A minibinder against triosephosphate isomerase

The starting design is a 92-residue minibinder that lays a four-stranded sheet across a mostly helical patch of its target, the glycolytic enzyme triosephosphate isomerase. All structures here are computer models, and every binding outcome is a prediction drawn from them rather than a measurement.

Target sequence: MRKPVIAANWKMYKTPAQAQEFVTAFLPLVAGQDRAEIVLCPSATSLATVVAAVGGSGIAVGGQNIHQAEEGAYTGETSAQMLTALKVSHVIIGHSERRQYFCETDEIVNQKVHTALKHGLTPILCIGELLEEREAGKTEEVLLKQASIALKGISAEQAKQIVVAYEPVWAIGTGKTATPEMAGEAHFMIRTEIARLQGREVADAIRILYGGSVKPDNAASLLNQPEIDGALVGGASLVAESFAKIVKF

Starting binder sequence: MDYEEILRRIREELPDVTLVEGKARRDVDSVFVRIEIREGPEAAERVAEAFARLAGLDPDRVRVYAIVEPGGQRDYVAVRVRREGDRLVVER

Folding the sequences together gives this model.
Amino acid sequence: MRKPVIAANWKMYKTPAQAQEFVTAFLPLVAGQDRAEIVLCPSATSLATVVAAVGGSGIAVGGQNIHQAEEGAYTGETSAQMLTALKVSHVIIGHSERRQYFCETDEIVNQKVHTALKHGLTPILCIGELLEEREAGKTEEVLLKQASIALKGISAEQAKQIVVAYEPVWAIGTGKTATPEMAGEAHFMIRTEIARLQGREVADAIRILYGGSVKPDNAASLLNQPEIDGALVGGASLVAESFAKIVKF
Amino acid sequence: MDYEEILRRIREELPDVTLVEGKARRDVDSVFVRIEIREGPEAAERVAEAFARLAGLDPDRVRVYAIVEPGGQRDYVAVRVRREGDRLVVER
């Protein structure tokens, strides 16, 4: 049984003071649990605050983005070195909002995965279909294409370090979510494609997170699916009590 | 269409295949079929062919994903069925 990963994607929420308030409230609520790996992914401006606040608790911290270049004239971007210097261990790559609003292509996502792995960062690689793609019956085609491009040139040893997040884009931020069966099917398609691309050992090891709408009241039904190895949680991750309930699903 | 009945019939037609788990669900215009068997990929191919035939669907609308155990080692395969003339052809 793969160990669950429960990751909080705070998106564009929380000042550093609010991030500190969250961690202060959150730590006692998850004290003593070792069932799941917990990753907090604050905005870039709160990374240092969150790293300091989680201290030696065992909670990991992730970035919400990384630039594929080592450094350069990319005003506003975050390099791998900036993240590692802050002791960040994870980074979200290919999130649907970046694909939609900031023109991240599958090829750019692949470059970011290579850069993250080169620097010892664990990618949280997001893939998922749009509503129109699902309604057109193209979910399988989209997921397999995104997975294959994102993993291009990645060795099996490197791939074992990747965490994948399935984001049914039609469910992100809408309050809609896949049924446990629909989510499980998509996760199984992704895992099977990873087995084809990288081998059965990688497919057995890699955690595939559900990134649709996860809340305390649906977490158990989703996260107890055999194919679902955790969650990438948006809105419900902004409140310490709600997120702690999801961690403890 | 009663996919549980089709899976039951597959157990009867293929008694040499140990179908540990089988589920099928229609999604849009395709049927996603998830199976777990104790045999290898060739047995998964036989299950996929039988499902497409018994379901009476256009083969391009059946998507079979299988957990298999060739030589006792867990693996994952996708199996596709397509029509070639008057017969069904099974591919991985």
């Amino acid at each position: 049984m793969r160990k669950p990963v429960i990751a909080a994607n705070w998106k564009m929420y929380k000042t550093p003071a609010q991030a500190q308030e969250f961690v202060t409230a959150f730590l006692p609520l998850v004290a003593g649990q070792d069932r799941a790996e917990i990753v907090l992914c604050p905005s870039a401006t709160s990374l240092a605050t969150v790293v300091a606040a989680v201290g030696g608790s065992g909670i990991a911290v992730g970035g919400q983005n990384i630039h594929q270049a080592e450094e350069g004239a990319y005003t506003g971007e975050t390099s791998a070195q900036m993240l590692t210097a802050l002791k960040v261990s994870h980074v979200i790559i290919g999130h649907s909002e970046r694909r939609q609003y900031f023109c991240e292509t599958d090829e750019i996502v692949n470059q970011k995965v290579h850069t993250a792995l080169k620097h010892g960062l664990t990618p949280i690689l997001c893939i998922g279909e749009l509503l129109e793609e699902r309604e057109a019956g193209k979910t399988e085609e989209v997921l397999l294409k995104q997975a294959s491009i994102a993993l291009k040139g990645i060795s099996a040893e490197q791939a074992k370090q990747i965490v994948v997040a399935y984001e049914p884009v039609w469910a992100i931020g809408t309050g809609k979510t896949a049924t446990p069966e629909m989510a499980g099917e998509a996760h199984f398609m992704i895992r099977t494609e990873i087995a084809r691309l990288q081998g059965r050992e990688v497919a057995d090891a890699i955690r595939i997170l559900y990134g649709g709408s996860v809340k305390p009241d649906n977490a158990a039904s989703l996260l107890n699916q055999p194919e679902i190895d955790g969650a990438l949680v948006g809105g419900a991750s902004l409140v310490a009590e709600s997120f702690a309930k999801i961690v403890k699903f | 269409m009663d996919y549980e009945e089709i899976l039951r019939r597959i157990r009867e037609e293929l008694p040499d295949v140990t179908l540990v788990e089988g589920k099928a669900r229609r999604d849009v215009d395709s049927v996603f079929v998830r199976i777990e068997i104790r045999e290898g990929p060739e047995a998964a191919e036989r299950v996929a062919e039988a499902f497409a035939r018994l379901a009476g669907l256009d083969p391009d609308r059946v998507r079979v994903y299988a957990i298999v155990e060739p030589g006792g080692q867990r693996d994952y395969v996708a199996v596709r069925v397509r029509r070639e003339g008057d017969r069904l052809v099974v591919e991985r």

In the middle of the interface, binder residues F32, Y65, I67 and Y76 gather around the target's F188, with M189 and T192 alongside. Charged pairs surround them: the binder's R25 meets the target's E185, D27 meets R134, R34 meets E227, and both R63 and R80 meet E140. Binder loops reach the target's G137 on one side and R200 on the other.

Trial 1 replaces Y with T at position 65, on the binder's third strand. The tyrosine packs against the target's E140, F188, M189 and T192 and hydrogen bonds to E140. The replacement is predicted to impair binding severely, and the model no longer places the binder reliably. Threonine keeps a hydroxyl, but it is probably too short to reach E140 or fill the space the ring occupies.

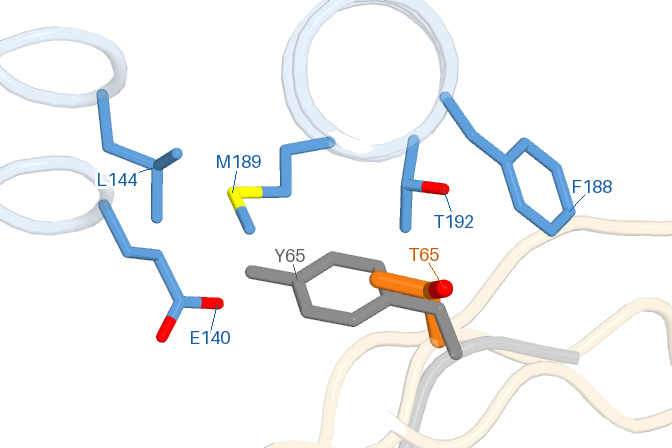
Y to T at position 65 near target residues E140, F188, M189 and T192, with the old side chain gray, the new one orange and the target's residues blue. In every panel, a dashed line is a polar contact in that particular model; the text counts only contacts that most of the models share.

Trial 2 tries Y to H at position 76, on the fourth strand. This tyrosine lies against the target's F188, R191, T192, A195, A203 and D204, with a hydrogen bond to D204. Predicted binding is about the same, so the starting design is kept. Histidine holds on to F188, R191 and T192, gives up the others and hydrogen bonds to the target's E227, which loses its salt bridge with the binder's R34. A smaller ring seems to serve here, with the new contact perhaps offsetting the losses.

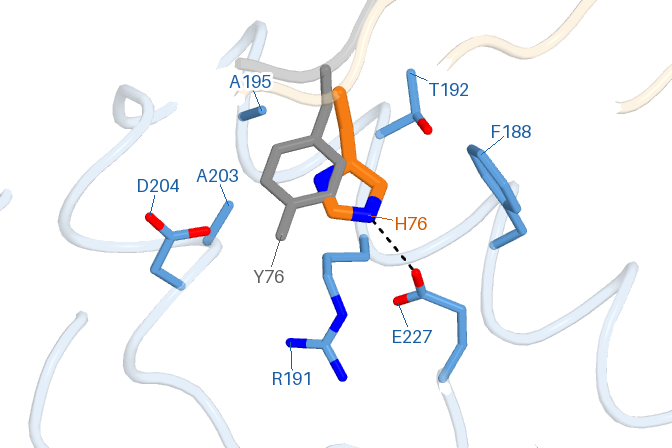
Y to H at position 76, with target residues F188, R191, T192, D204 and E227.

Trial 3 combines Y to H at position 65 with I to A at position 67. The tyrosine spans the target's E140 to T192, and the isoleucine rests on F188. A large impairment of binding is predicted, and no dependable arrangement of the complex emerges. Both replacements shrink side chains around F188, which plausibly hollows out the interface, though their shares cannot be separated.

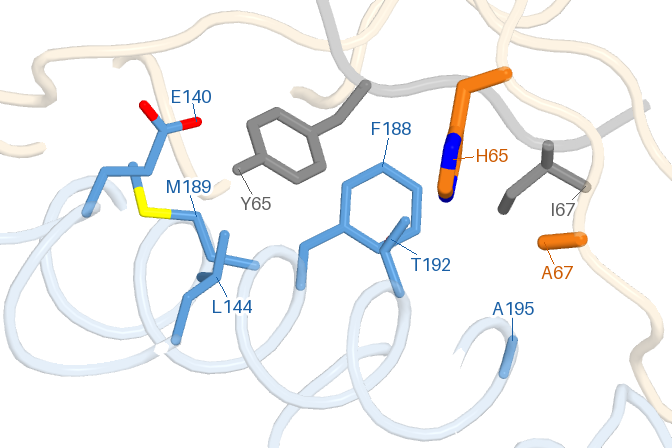
Y to H at position 65 and I to A at position 67, overlaid on the earlier pose near target residues E140, F188, M189 and T192.

Trial 4 makes Y to G at position 65 and R to V at position 80. Both old residues engage the target's E140, the tyrosine by a hydrogen bond and the arginine by a salt bridge. Together the replacements are predicted to impair binding greatly, leaving the binder's placement uncertain. Neither new residue can pair with the carboxylate, and glycine also forfeits the ring's packing; either loss could contribute.

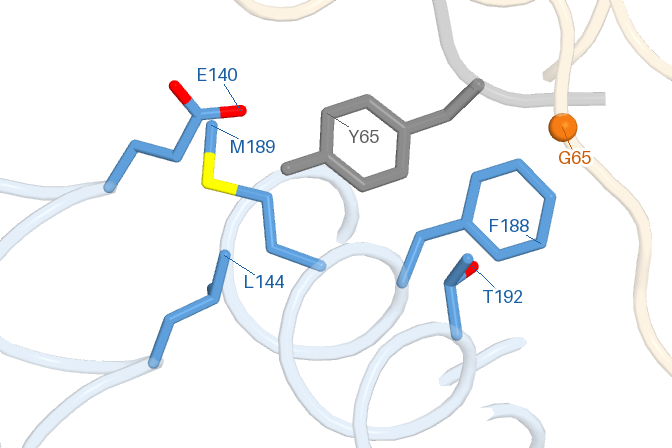
Y to G at position 65, overlaid on the earlier pose near target residues E140, F188, M189 and T192.

Trial 5 pairs Y to V at position 65 with R to K at position 74. The tyrosine has the central contacts already described, while the arginine, in a loop, only brushes the target's R200 and D204. Again the prediction is a severe impairment of binding, without a trustworthy pose. Lysine preserves the charge, so suspicion falls on valine, which is hydrophobic but short like threonine. The pairing leaves that unproven.

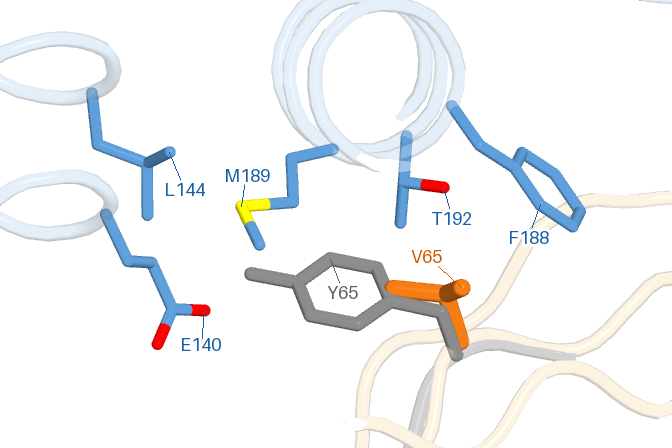
Y to V at position 65, with target residues E140, F188, M189 and T192.

Trial 6 changes D to N at position 75, where the binder's aspartate packs against the target's R200. Binding is predicted to be essentially unchanged, and the replacement is not kept. Asparagine packs against R200 too, suggesting that this contact depends little on negative charge.

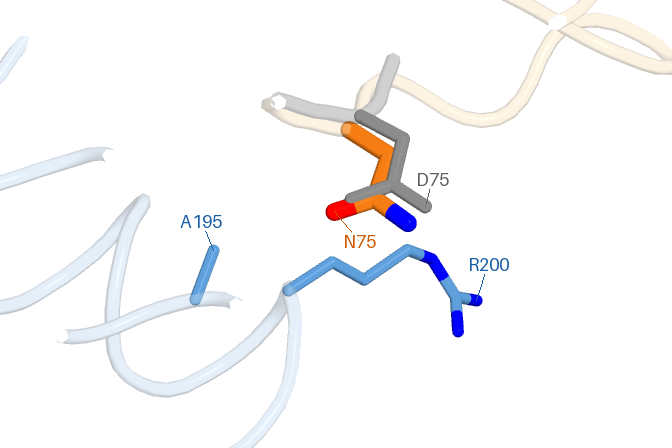
D to N at position 75, with target residues A195 and R200.

Trial 7 changes D to N at position 29, a loop residue that grazes the target's G137. This is predicted to improve binding, and the variant becomes the best design so far. The asparagine lightly touches both A136 and G137. Shedding a negative charge near the target's acidic E135 and E140 may help, but such faint contacts do not establish a cause.

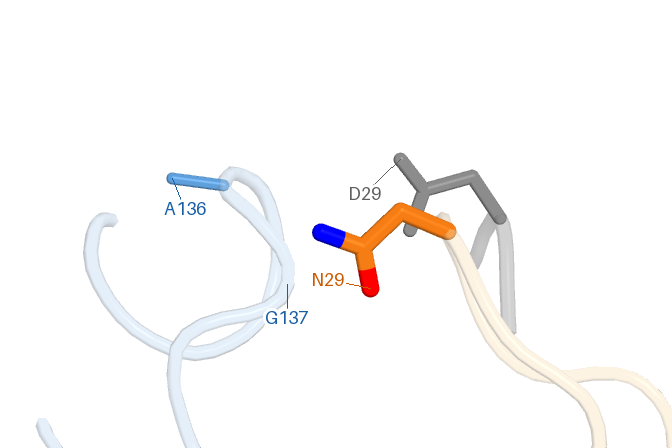
D to N at position 29, with target residues A136 and G137.

Trial 8, built on the N29 design, introduces L to R at position 54, in the binder's second helix, and E to Y at position 69, in a loop. Neither old residue is in steady contact with the target. The pair is predicted to improve binding, and both replacements join N29 in the best design so far. The new residues make no lasting contact either, so the interface does not explain the gain. A more positive binder might suit this glutamate-rich surface, or the loop might sit differently, but neither replacement can be credited alone.

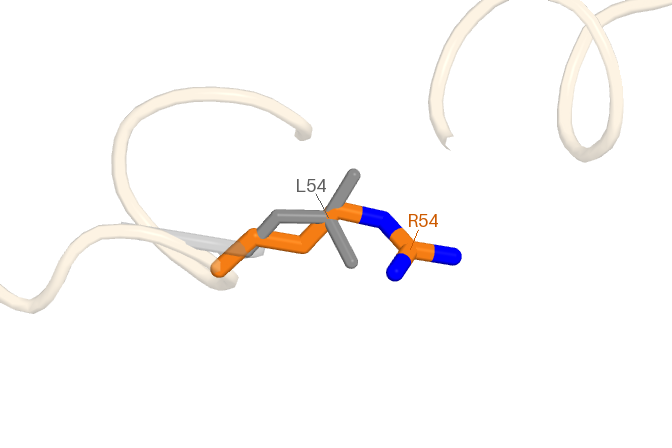
L to R at position 54, with no target residue near enough to be drawn.

Trial 9 makes R to Q at position 34 and Y to F at position 65. The arginine, on the second strand, packs on the target's F188 and forms a salt bridge with E227; the tyrosine supplies central packing and the hydrogen bond to E140. The model predicts impaired binding, so neither is adopted. Glutamine lies against E185 and F188 without the salt bridge, and phenylalanine keeps the tyrosine's packing without its hydrogen bond. Elsewhere in the binder, R80 loses its salt bridge to E140, R63 stops packing on E140, and Y76 stops packing on F188. The ring may be enough to keep the binder seated, with the lost polar contacts at either position accounting for the decline.

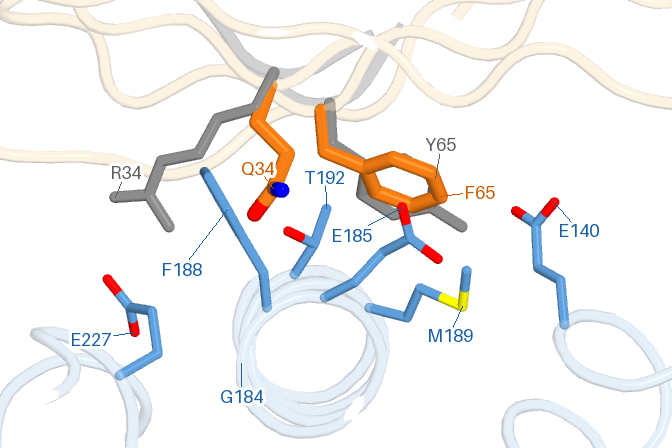
R to Q at position 34 and Y to F at position 65, with target residues E140, E185, F188, M189 and E227.

Trial 10 alters two loops, with V to G at position 28 and Q to D at position 73. The valine rests on the target's G137, and the glutamine packs against and hydrogen bonds to R200. Binding is predicted to be heavily impaired, and the model cannot settle on a placement. Glycine removes a packing side chain and may loosen its loop, while aspartate, despite a charge that suits arginine, has less reach than glutamine. Either or both could be responsible.

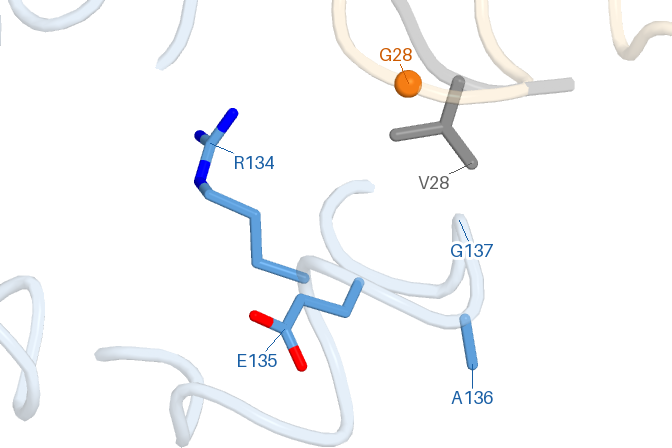
V to G at position 28, overlaid on the earlier pose near target residues R134, E135, A136 and G137.

Trial 11 swaps R for E at position 25, on the first strand. The arginine packs against the target's E185 and forms a salt bridge with it, but also sits near the like-charged R134. The reversal is predicted to impair binding and is set aside. The glutamate now lies close to E185, so the likely cost is an attraction turned into a repulsion, which outweighs any relief near R134.

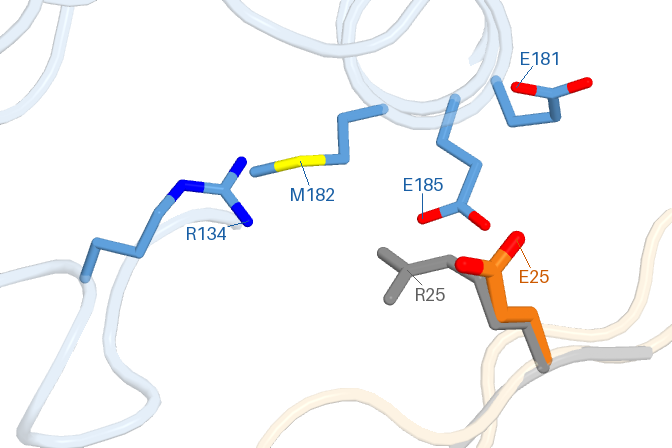
R to E at position 25, with target residues R134, E181, M182 and E185.

Trial 12 makes Y to E at position 69, restoring the starting residue, and G to N at position 72. Neither old loop residue touches the target consistently. The predicted result is a large impairment of binding. The new residues also stay clear of the target, and the binder's Y76 even gains packing on D204, so contacts offer no explanation. The returning negative charge may matter, or the loop may need a backbone shape that glycine adopts most easily.

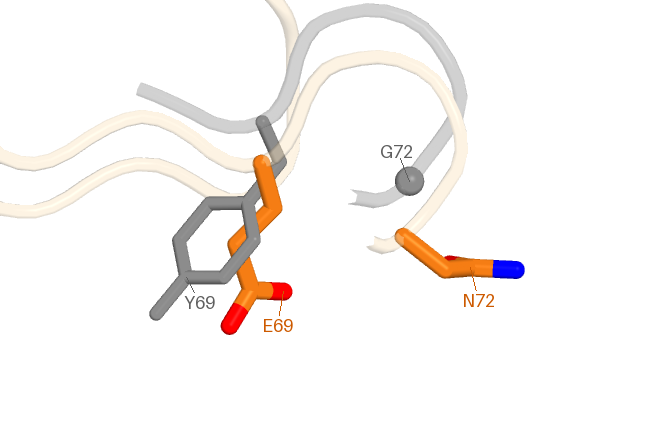
Y to E at position 69 and G to N at position 72, with no target residue within drawing range.

Trial 13 tries N to T at position 29, where the asparagine skims the target's A136 and G137. Threonine is predicted to impair binding, so N29 stays. The new side chain has no steady contact with the target. Since it is also neutral, lack of charge cannot be the whole story here; asparagine may fit the loop's shape better than a branched residue does.

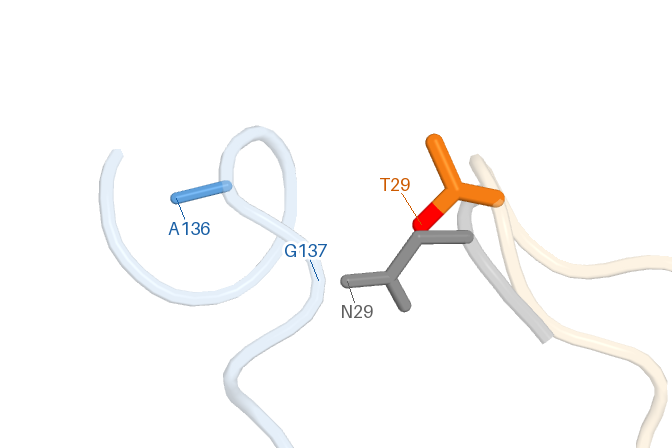
N to T at position 29, with target residues A136 and G137.

Trial 14 replaces Y with G at position 76. In the best design so far, this tyrosine covers the target's F188, R191, T192, A195 and A203 and hydrogen bonds to D204. The replacement is predicted to impair binding drastically, and the binder's position becomes uncertain. Given that histidine is tolerated, the site probably needs a sizeable side chain against the target's helix. Glycine offers none and may also destabilize the strand.

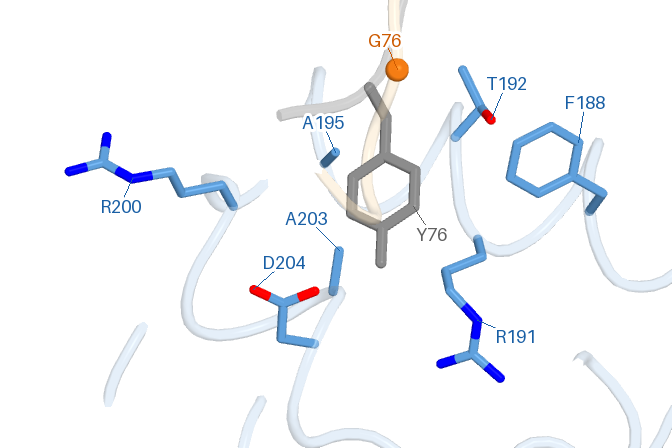
Y to G at position 76, overlaid on the earlier pose near target residues F188, R191, T192, A195, A203 and D204.

Trial 15 combines A to M at position 66 with R to Y at position 74. The alanine barely reaches the target's F188, and the arginine by now forms a salt bridge with D204. The combination is predicted to impair binding greatly and is dropped. Methionine still only grazes F188, while tyrosine packs on D204, hydrogen bonds to it and makes a backbone hydrogen bond with R200. Across the interface, the binder's N29 gains a hydrogen bond to the backbone of the target's E135, but V28 leaves G137. The new bonds may not make up for the salt bridge, or methionine may crowd the binder's fold; the contacts do not decide between these.

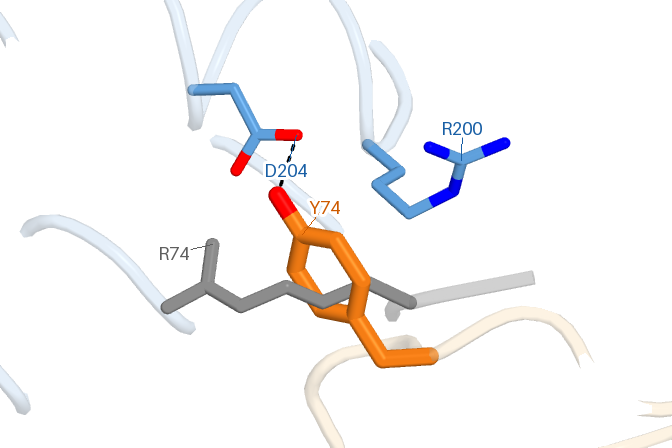
R to Y at position 74, with target residues R200 and D204.

The best design overall is the one from trial 8, carrying D to N at position 29, L to R at position 54 and E to Y at position 69. It is predicted to bind far better than the starting design, with a confidently modeled interface, although all three replacements lie at its edge or away from it.

Final binder sequence: MDYEEILRRIREELPDVTLVEGKARRDVNSVFVRIEIREGPEAAERVAEAFARRAGLDPDRVRVYAIVYPGGQRDYVAVRVRREGDRLVVER

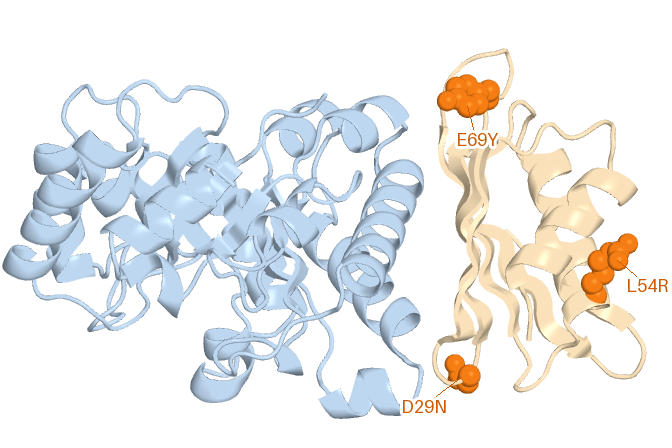
The whole final complex, with the target pale blue, the binder pale orange and side chains that differ from the start shown as orange spheres.

For this target, the predictions favor large rings on the patch formed by F188, M189 and T192. Binder position 65 does best as tyrosine, which also reaches the target's E140, and position 76 accepts tyrosine or histidine. F32 and I67 complete that packing, though neither is tested alone. Around it, the favored design matches the target's charges, with R25 facing E185, R34 facing E227, R63 and R80 facing E140, R74 facing D204, and D27 facing R134. Of these, only R25 is tested by itself.

At the binder's margins, the predictions favor asparagine at 29, aspartate or asparagine at 75, and R54 together with Y69. V28, G72 and Q73 are prudent to keep, on the evidence of paired replacements only. They argue against short side chains at 65, glycine at 76 and a negative charge facing the target's E185.